The target is a pentapeptide repeat-containing protein from Chloroflexota.

Target sequence: MHETDLRGADLNRAFLFNAYLRKADMRGADLYRTNLSEVDLRGTDLRGVDLREADLDKADLDGVKYNERTRWPQGLVHYFTRALLED

Starting nanobody, numbered sequentially along the chain: EVQLVESGGGLVQPGGSLRLSCAASGYTSGLIAMGWYRQAPGKGREFVAAIFLNGRTDYADSVKGRFTISRDNSKNTVYLQMNSLRAEDTAVYYCAAIRSLRGRGGYWGQGTQVTVSS

Predicted structure:
């Protein structure tokens, strides 16, 4: 569901694999340890979102909004490398 | 649509320092990460350092404490400060950038040679 209002949502440990969240407003959402594999997050507002330990494998983050309070998972380097080298 | 141009490579003695620059131009909005890979003779490209959304950085274990990645205020130029260089750091260093974690969205520079030799 794109353009969905999920501000402050508690999605801790949720399973959102392959979900369609394009342009969602997720400001302040708790995505700690959420499975976001293959999720379409294009244009999503991630300001203040907690993504620590979330699985972002093959997620599409093009155009996301973020700020200094957005907390990213460790190990993003392997996603970066896969995106660059394909396969 | 995105062009990456590296500079700053050269010959340096062990223990020396170099600073690499990578200037991005073209359609640079929406880039989510930029970073550096390197390729030594006869080896594949290996990750060195990256700077991601909101300025988060990651490094290969082999360079932690010696290399620092940074970005200018425009976020179109990325730097790699390389200190305490060793012979095993000798490689062609490539700038890279991506818009998405899905793959096939990456951009590469032409590379700049770094040679560490006495």
């Amino acid at each position: 569901m794109h353009e969905t209002d999920l501000r402050g949502a508690d999605l801790n440990r949720a399973f959102l694999f392959n979900a369609y969240l394009r342009k969602a407003d997720m400001r302040g959402a708790d995505l700690y340890r959420t499975n976001l594999s293959e999720v379409d997050l294009r244009g999503t507002d991630l300001r203040g979102v907690d993504l620590r330990e979330a699985d972002l494998d093959k997620a599409d983050l093009d155009g996301v909004k973020y700020n200094e309070r957005t907390r990213w998972p460790q190990g993003l380097v392997h996603y970066f490398t896969r995106a660059l080298l394909e396969d | 649509e995105v062009q990456l141009v590296e500079s700053g490579g050269g010959l340096v003695q062990p223990g020396g320092s170099l600073r690499l620059s990578c200037a991005a131009s073209g359609y640079t909005s929406g880039l989510i990460a930029m970073g550096w890979y390197r390729q030594a003779p006869g080896k594949g490209r290996e990750f060195v350092a990256a700077i991601f959304l909101n300025g988060r950085t990651d490094y290969a274990d082999s360079v932690k404490g010696r290399f620092t990645i940074s970005r200018d205020n425009s976020k179109n130029t990325v730097y790699l400060q390389m200190n305490s260089l060793r012979a095993e750091d000798t490689a062609v260093y490539y700038c890279a950038a991506i818009r998405s974690l899905r793959g096939r969205g990456g951009y590469w520079g032409q590379g700049t040679q770094v040679t560490v030799s006495s």

All structures and binding effects described here come from computation rather than measurement.

## Design 1: I98K

The first mutation, I98K, replaces a CDR3 isoleucine that rests against Phe80, Ala83 and Leu84 in a helical region of the target. Checked in silico, it looks like a downgrade from the starting sequence, which remains the parent. No reliable pose emerges, probably because this nonpolar patch offers nothing to offset the burial of a charge.

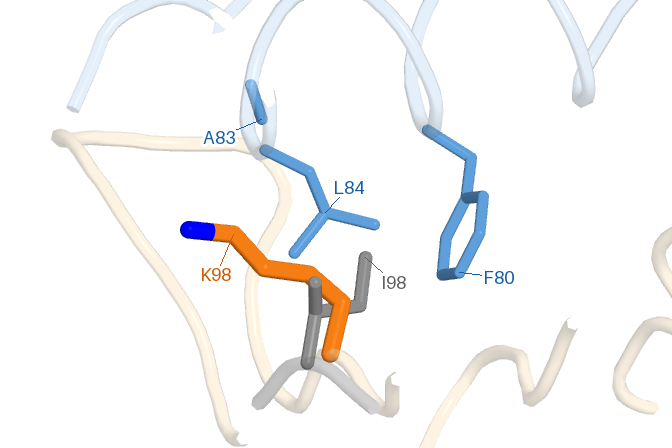
I98K beside target Phe80, Ala83 and Leu84, with the old side chain in gray, the new one in orange and target residues in blue. These views use one predicted model apiece and draw its polar contacts as dashes; the text counts only contacts that most of the models share.

## Design 2: L53G and A96L

L53G removes a CDR2 side chain touching target Tyr66 and Trp72, while A96L enlarges a CDR3 residue touching target Leu84. If both mutations are made, predicted binding is poorer, so neither is kept. The binder cannot be placed with confidence. Lost packing at position 53, crowding at position 96, or both could be responsible.

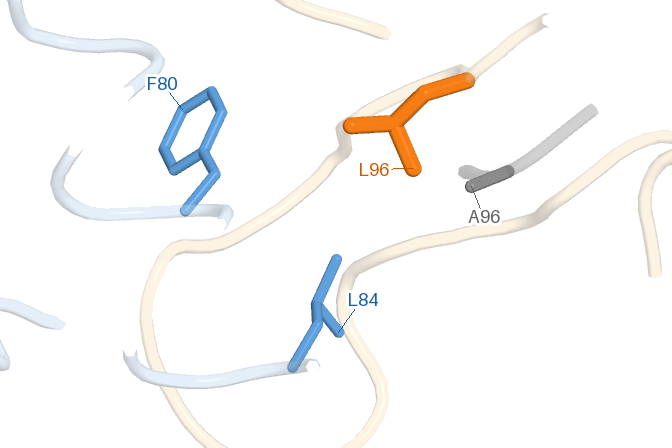
A96L with target Phe80 and Leu84.

## Design 3: I32F and N54S

I32F alters a CDR1 residue that touches only target Leu61. N54S shortens a CDR2 residue that lies against target Tyr66 and hydrogen-bonds to the backbone of target Thr70. Together they boost predicted binding, and this design becomes the parent sequence.

Phe32 reaches target Leu61, Val64, Tyr66, Trp72, Leu76 and Phe80, and its backbone hydrogen-bonds to Tyr66. Ser54 gives up the Thr70 bond but touches target Tyr66 and Asn67. Nearby, binder Gly30 gains a backbone bond with target Gly63, and binder Leu53 one with Tyr66. An aromatic ring filling a hydrophobic pocket is a plausible explanation, although the pair does not separate the two contributions.

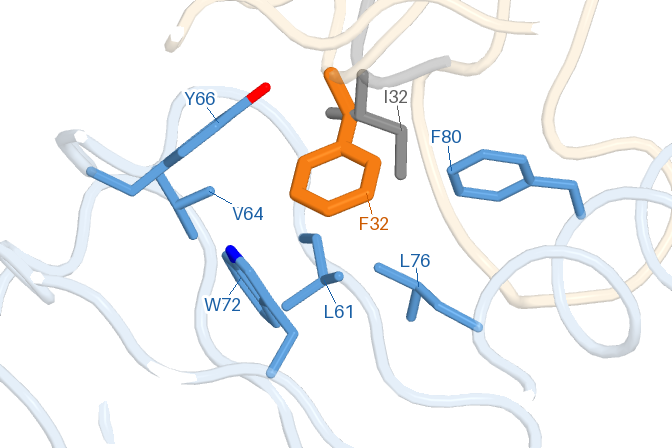
I32F among target Leu61, Val64, Tyr66, Trp72, Leu76 and Phe80.

## Design 4: L53D

L53D puts an acid in place of the CDR2 leucine that engages target Tyr66 through both packing and a backbone hydrogen bond. The mutation pushes predicted binding sharply downward and is discarded. The model finds no convincing arrangement, perhaps because a carboxylate loses favorable hydration beside the aromatic ring.

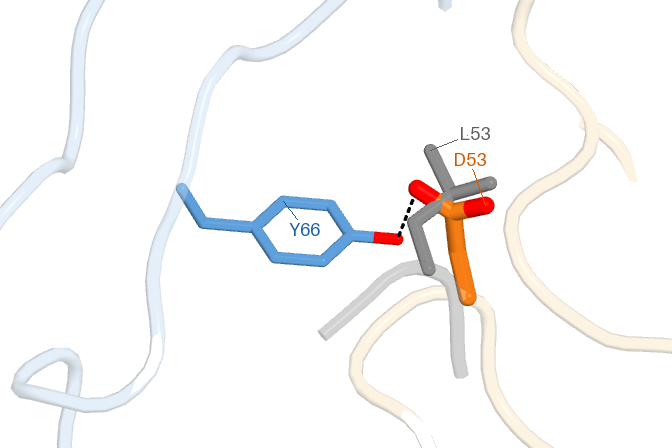
L53D next to target Tyr66.

## Design 5: F52L

Phe52 in the binder's CDR2 spans target Tyr66, Leu76 and Phe80. Introduced into the parent sequence, F52L produces a predicted loss in binding and is not retained. Leucine still meets Leu76 and Phe80 but no longer reaches Tyr66, and the backbone bond from binder Gly30 to target Gly63 disappears. The larger ring appears to help hold the target's loop and helix against the binder at once.

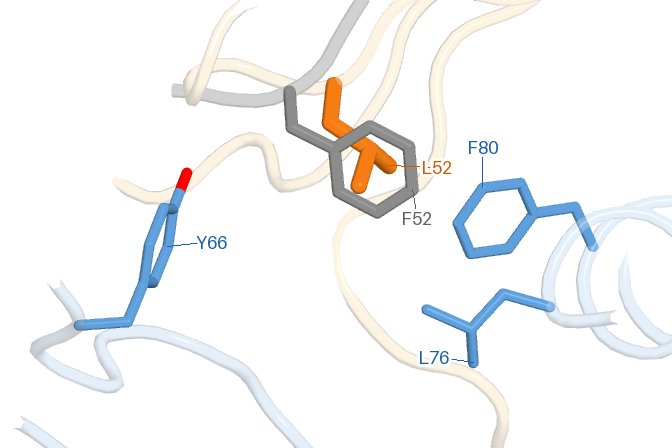
F52L with target Tyr66, Leu76 and Phe80.

## Design 6: I98S and G105M

Both mutations fall in CDR3: I98S changes a residue touching target Phe80 and Leu84, and G105M one that only grazes target Ala83. The pair seems to diminish modelled affinity, so the parent sequence stands. Ser98 keeps Phe80 but loses Leu84, and Met105 finds no lasting partner. Contacts also shift elsewhere, with binder Phe32 losing its bond to target Tyr66. Reduced nonpolar coverage at position 98 would agree with the I98K result, but the methionine may contribute.

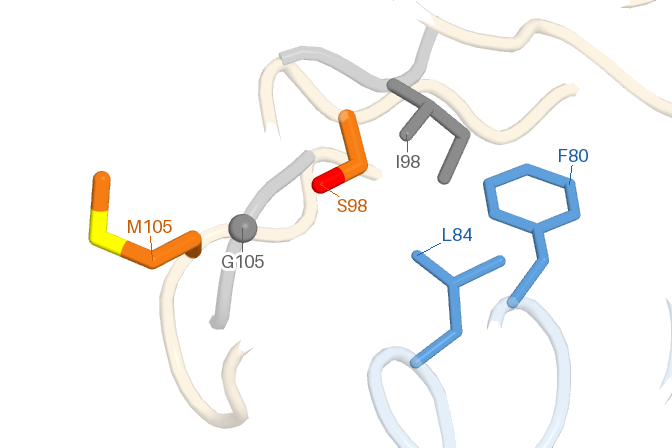
I98S and G105M, shown with target Phe80 and Leu84.

## Design 7: G103P

G103P replaces a CDR3 glycine that makes only glancing contact with target Ala83 and Glu86. In silico, it looks like a major upgrade, and it joins I32F and N54S in the parent sequence.

Pro103 lies against target Lys58, and binder Leu101 gains contact with target Leu56. Binder Arg102 leaves Lys58, however, and binder Ser100 loses hydrogen bonds to target Ala59 and Asp60. These exchanges alone hardly explain so large a gain. Proline restricts backbone motion, so it may hold CDR3 in a shape suited to the target.

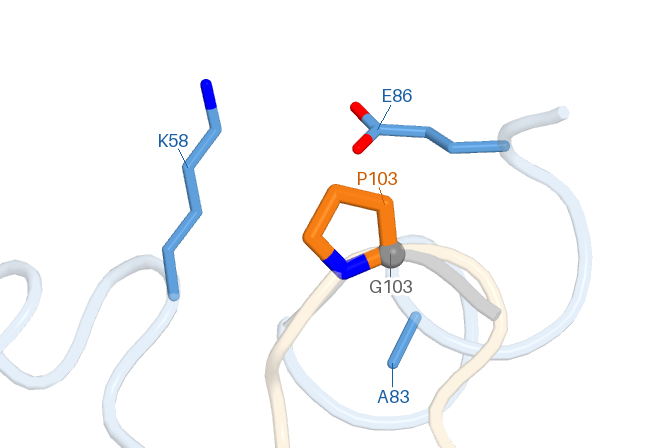
G103P with target Lys58, Ala83 and Glu86.

## Design 8: R102H and R104L

R102H and R104L remove two CDR3 arginines, the first forming a salt bridge with target Asp60 and the second a backbone bond with target Ala83. With both mutations, binding is expected to be much poorer, and the parent sequence is unchanged. No dependable pose is obtained. Histidine, shorter and mostly neutral, is probably a weak partner for Asp60, though the leucine's share is unknown.

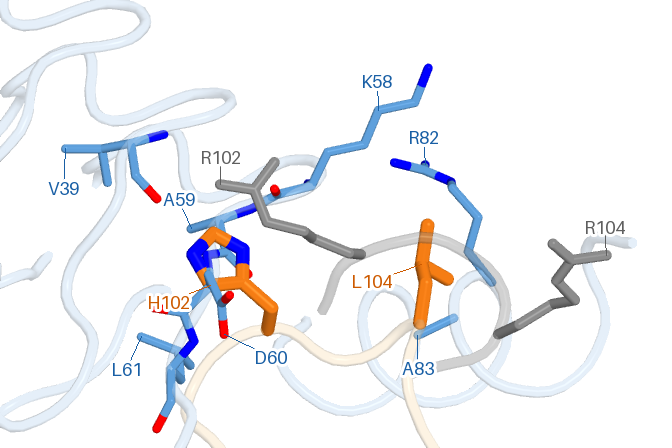
R102H and R104L overlaid on the parent pose, near target Lys58, Asp60, Arg82 and Ala83.

## Design 9: R102P

R102P changes only the arginine paired with target Asp60. What it does is greatly reduce predicted binding, and it is dropped. The complex has no well-defined geometry. Like histidine, proline cannot supply arginine's long, charged reach, which suggests that the salt bridge matters. A second consecutive proline could also distort the loop.

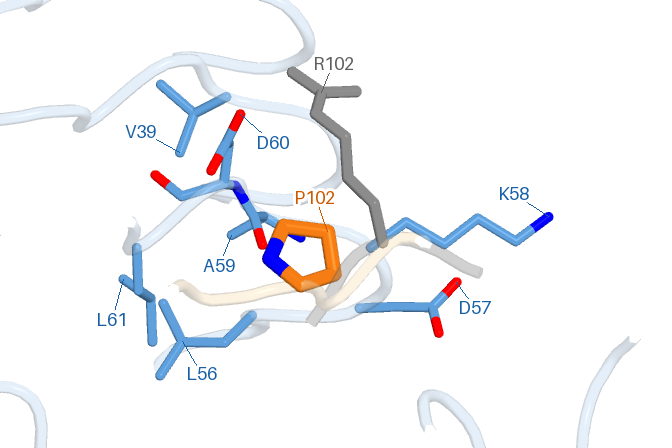
R102P overlaid on the parent pose, near target Lys58, Ala59, Asp60 and Leu61.

## Design 10: F32W and L101V

F32W enlarges the CDR1 ring seated among target Leu61, Trp72, Phe80 and their neighbors. L101V shortens a CDR3 residue that touches target Leu56, Lys58, Leu61, Tyr79 and Phe80 and shares a backbone bond with target Ala59. The combination drives predicted binding steeply downward and is set aside. It yields no trustworthy pose. Tryptophan may be too bulky or valine too short, and either would imply that hydrophobicity needs a matching shape.

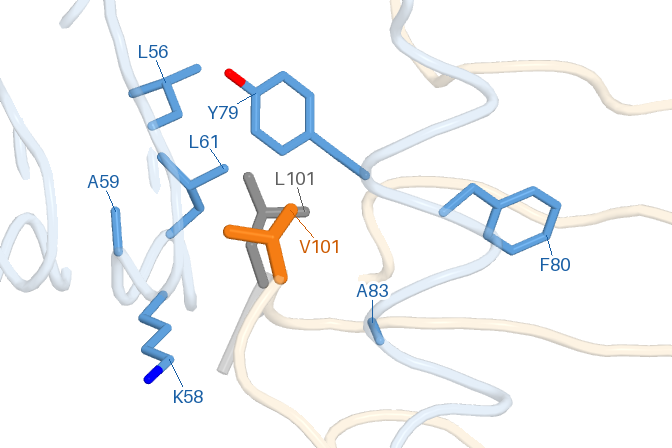
L101V with target Leu56, Lys58, Ala59, Leu61, Tyr79 and Phe80.

## Design 11: F52S and L53A

F52S and L53A shrink adjacent CDR2 residues, the first touching target Tyr66, Leu76 and Phe80, the second Tyr66 alone. In the parent sequence they produce a loss in computed binding, and neither is carried forward. Ser52 merely brushes Tyr66, whereas Ala53 preserves both the packing and the backbone bond to it. The missing ring is therefore the likelier cause, consistent with F52L.

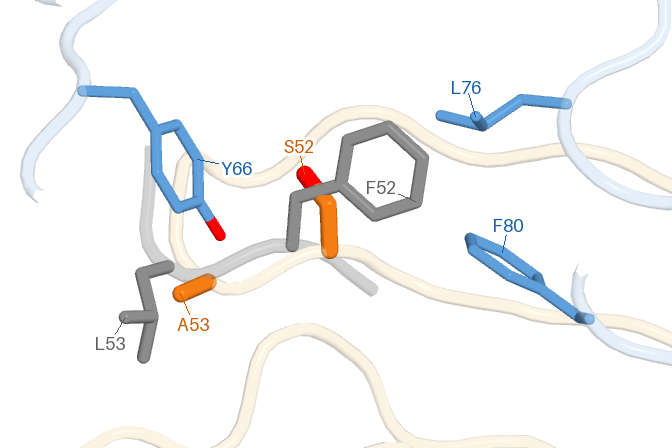
F52S and L53A with target Tyr66, Leu76 and Phe80.

## Design 12: S100D

S100D changes a CDR3 serine lying against target Asp60. It seems to diminish predicted affinity severely and is rejected. Asp100 remains against Asp60, bringing two negative charges together, and repulsion is the probable cause. A few contacts form elsewhere, but the bonds from binder Gly30 and Phe32 to target Gly63 and Tyr66 are lost.

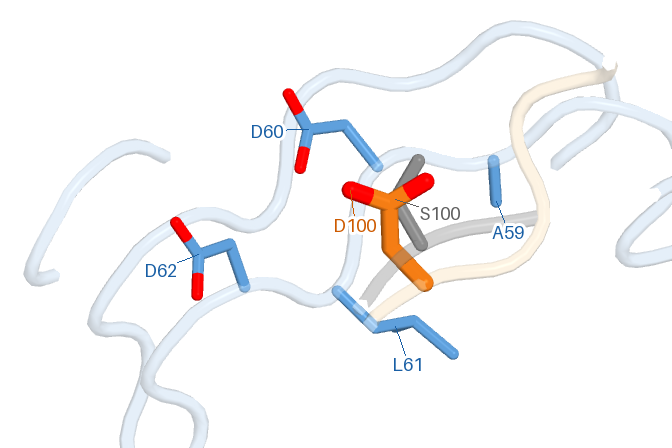
S100D near target Ala59, Asp60, Leu61 and Asp62.

## Design 13: F32K

F32K substitutes lysine for the CDR1 phenylalanine surrounded by target Leu61, Val64, Tyr66, Trp72, Leu76 and Phe80. By computation this is a substantial downgrade, so the parent keeps Phe32. The binder's placement becomes uncertain. Lysine presumably fails to reproduce the ring's broad packing while also bringing charge into a hydrophobic pocket.

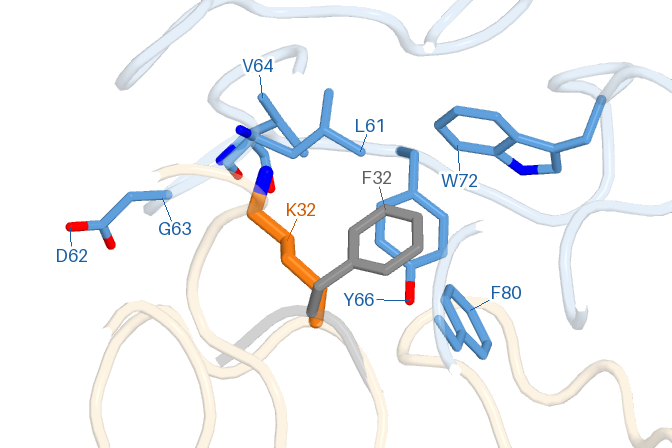
F32K overlaid on the parent pose, among target Leu61, Val64, Tyr66, Trp72 and Phe80.

## Design 14: F32I and S54G

F32I restores the original residue in that same pocket, while S54G removes the CDR2 side chain touching target Tyr66 and Asn67. If both are made, predicted binding is far poorer, and they are not adopted. Ile32 reaches only target Leu61, and Gly54 scarcely meets Tyr66. The backbone bonds from the binder to target Gly63 and Tyr66 also vanish. This largely reverses the contact gains of design 3 and supports a central role for Phe32, although position 54 again changes alongside it.

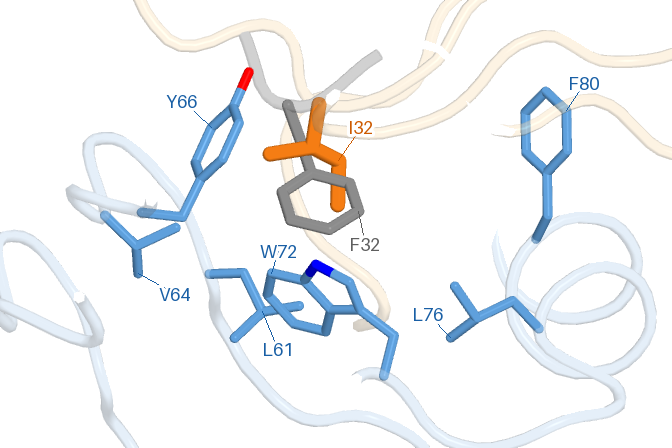
F32I among target Leu61, Val64, Tyr66, Trp72, Leu76 and Phe80.

## Design 15: L101E

L101E places a carboxylate where the CDR3 leucine nestles among target Leu56, Lys58, Leu61, Tyr79 and Phe80. The mutation greatly reduces modelled binding, leaving the parent sequence in place. No credible pose results. Despite the nearby lysine, the site is mostly nonpolar and probably rewards leucine's shape more than a possible ion pair.

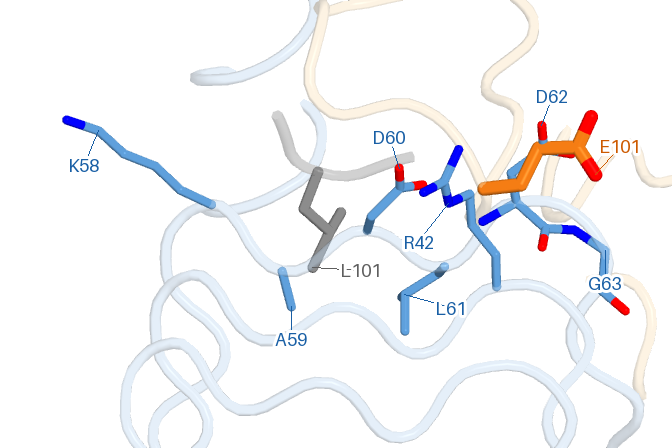
L101E overlaid on the parent pose, near target Lys58, Ala59, Asp60 and Leu61.

## Design 16: A33K and R104F

A33K lengthens a CDR1 alanine that sits against target Phe80, and R104F replaces the CDR3 arginine whose backbone bonds to target Ala83. Together they push predicted binding strongly downward and are not kept. The model settles on no firm pose. Lysine may crowd Phe80, but both designs that replace Arg104 fare badly, so its loss may also count.

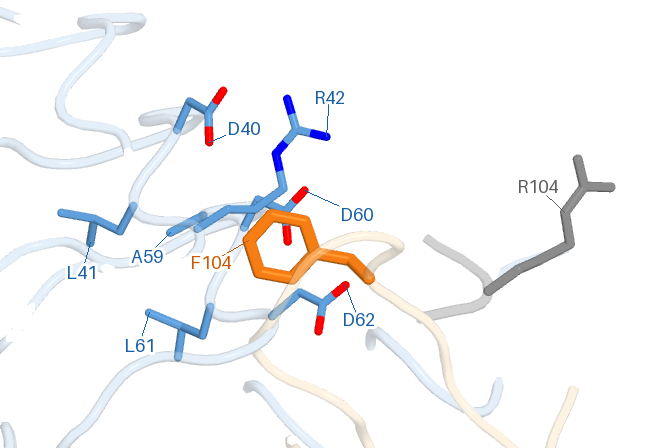
R104F overlaid on the parent pose, near target Asp40, Arg42, Asp60 and Asp62.

## What the target wants from a binder

The best design overall is design 7, carrying I32F, N54S and G103P. It is predicted to bind far better than the starting nanobody, with moderate confidence in the modelled interface.

Final sequence: EVQLVESGGGLVQPGGSLRLSCAASGYTSGLFAMGWYRQAPGKGREFVAAIFLSGRTDYADSVKGRFTISRDNSKNTVYLQMNSLRAEDTAVYYCAAIRSLRPRGGYWGQGTQVTVSS

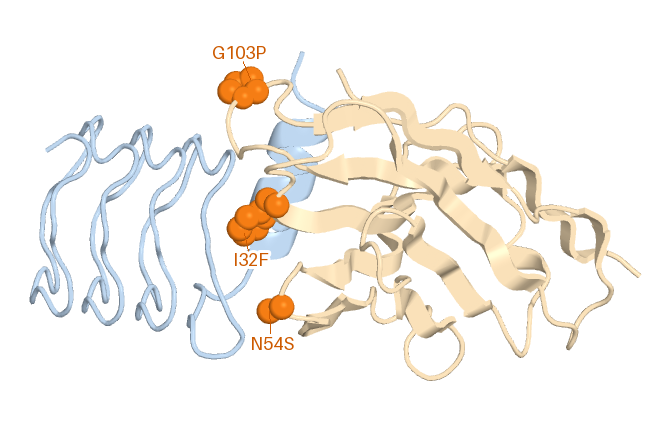
The final complex, with the target in pale blue, the binder in pale orange and side chains that differ from the start as orange spheres.

The predictions favor close hydrophobic coverage of the target surface around Leu61, Tyr66, Phe80 and Leu84. On the binder, this means phenylalanine at positions 32 and 52, leucine at 101, isoleucine at 98 and a nonpolar residue at 53. Framework residues Tyr37, Phe47 and Trp108 extend the contact along the target's helical surface, though they are not varied here. At the acidic target loop, binder Arg99 and Arg102 pair with Asp62 and Asp60 respectively, and the predictions favor neutral Ser100 between them and a rigid proline at 103.

The same predictions argue against charges at binder positions 32, 53, 98 and 101, an acid facing target Asp60, smaller residues at 52 and the loss of Arg102. Enlarging the binder's Phe32, Ala33, Ala96 or Gly105, or replacing Arg104, also appears unfavorable, but that evidence comes only from paired mutations.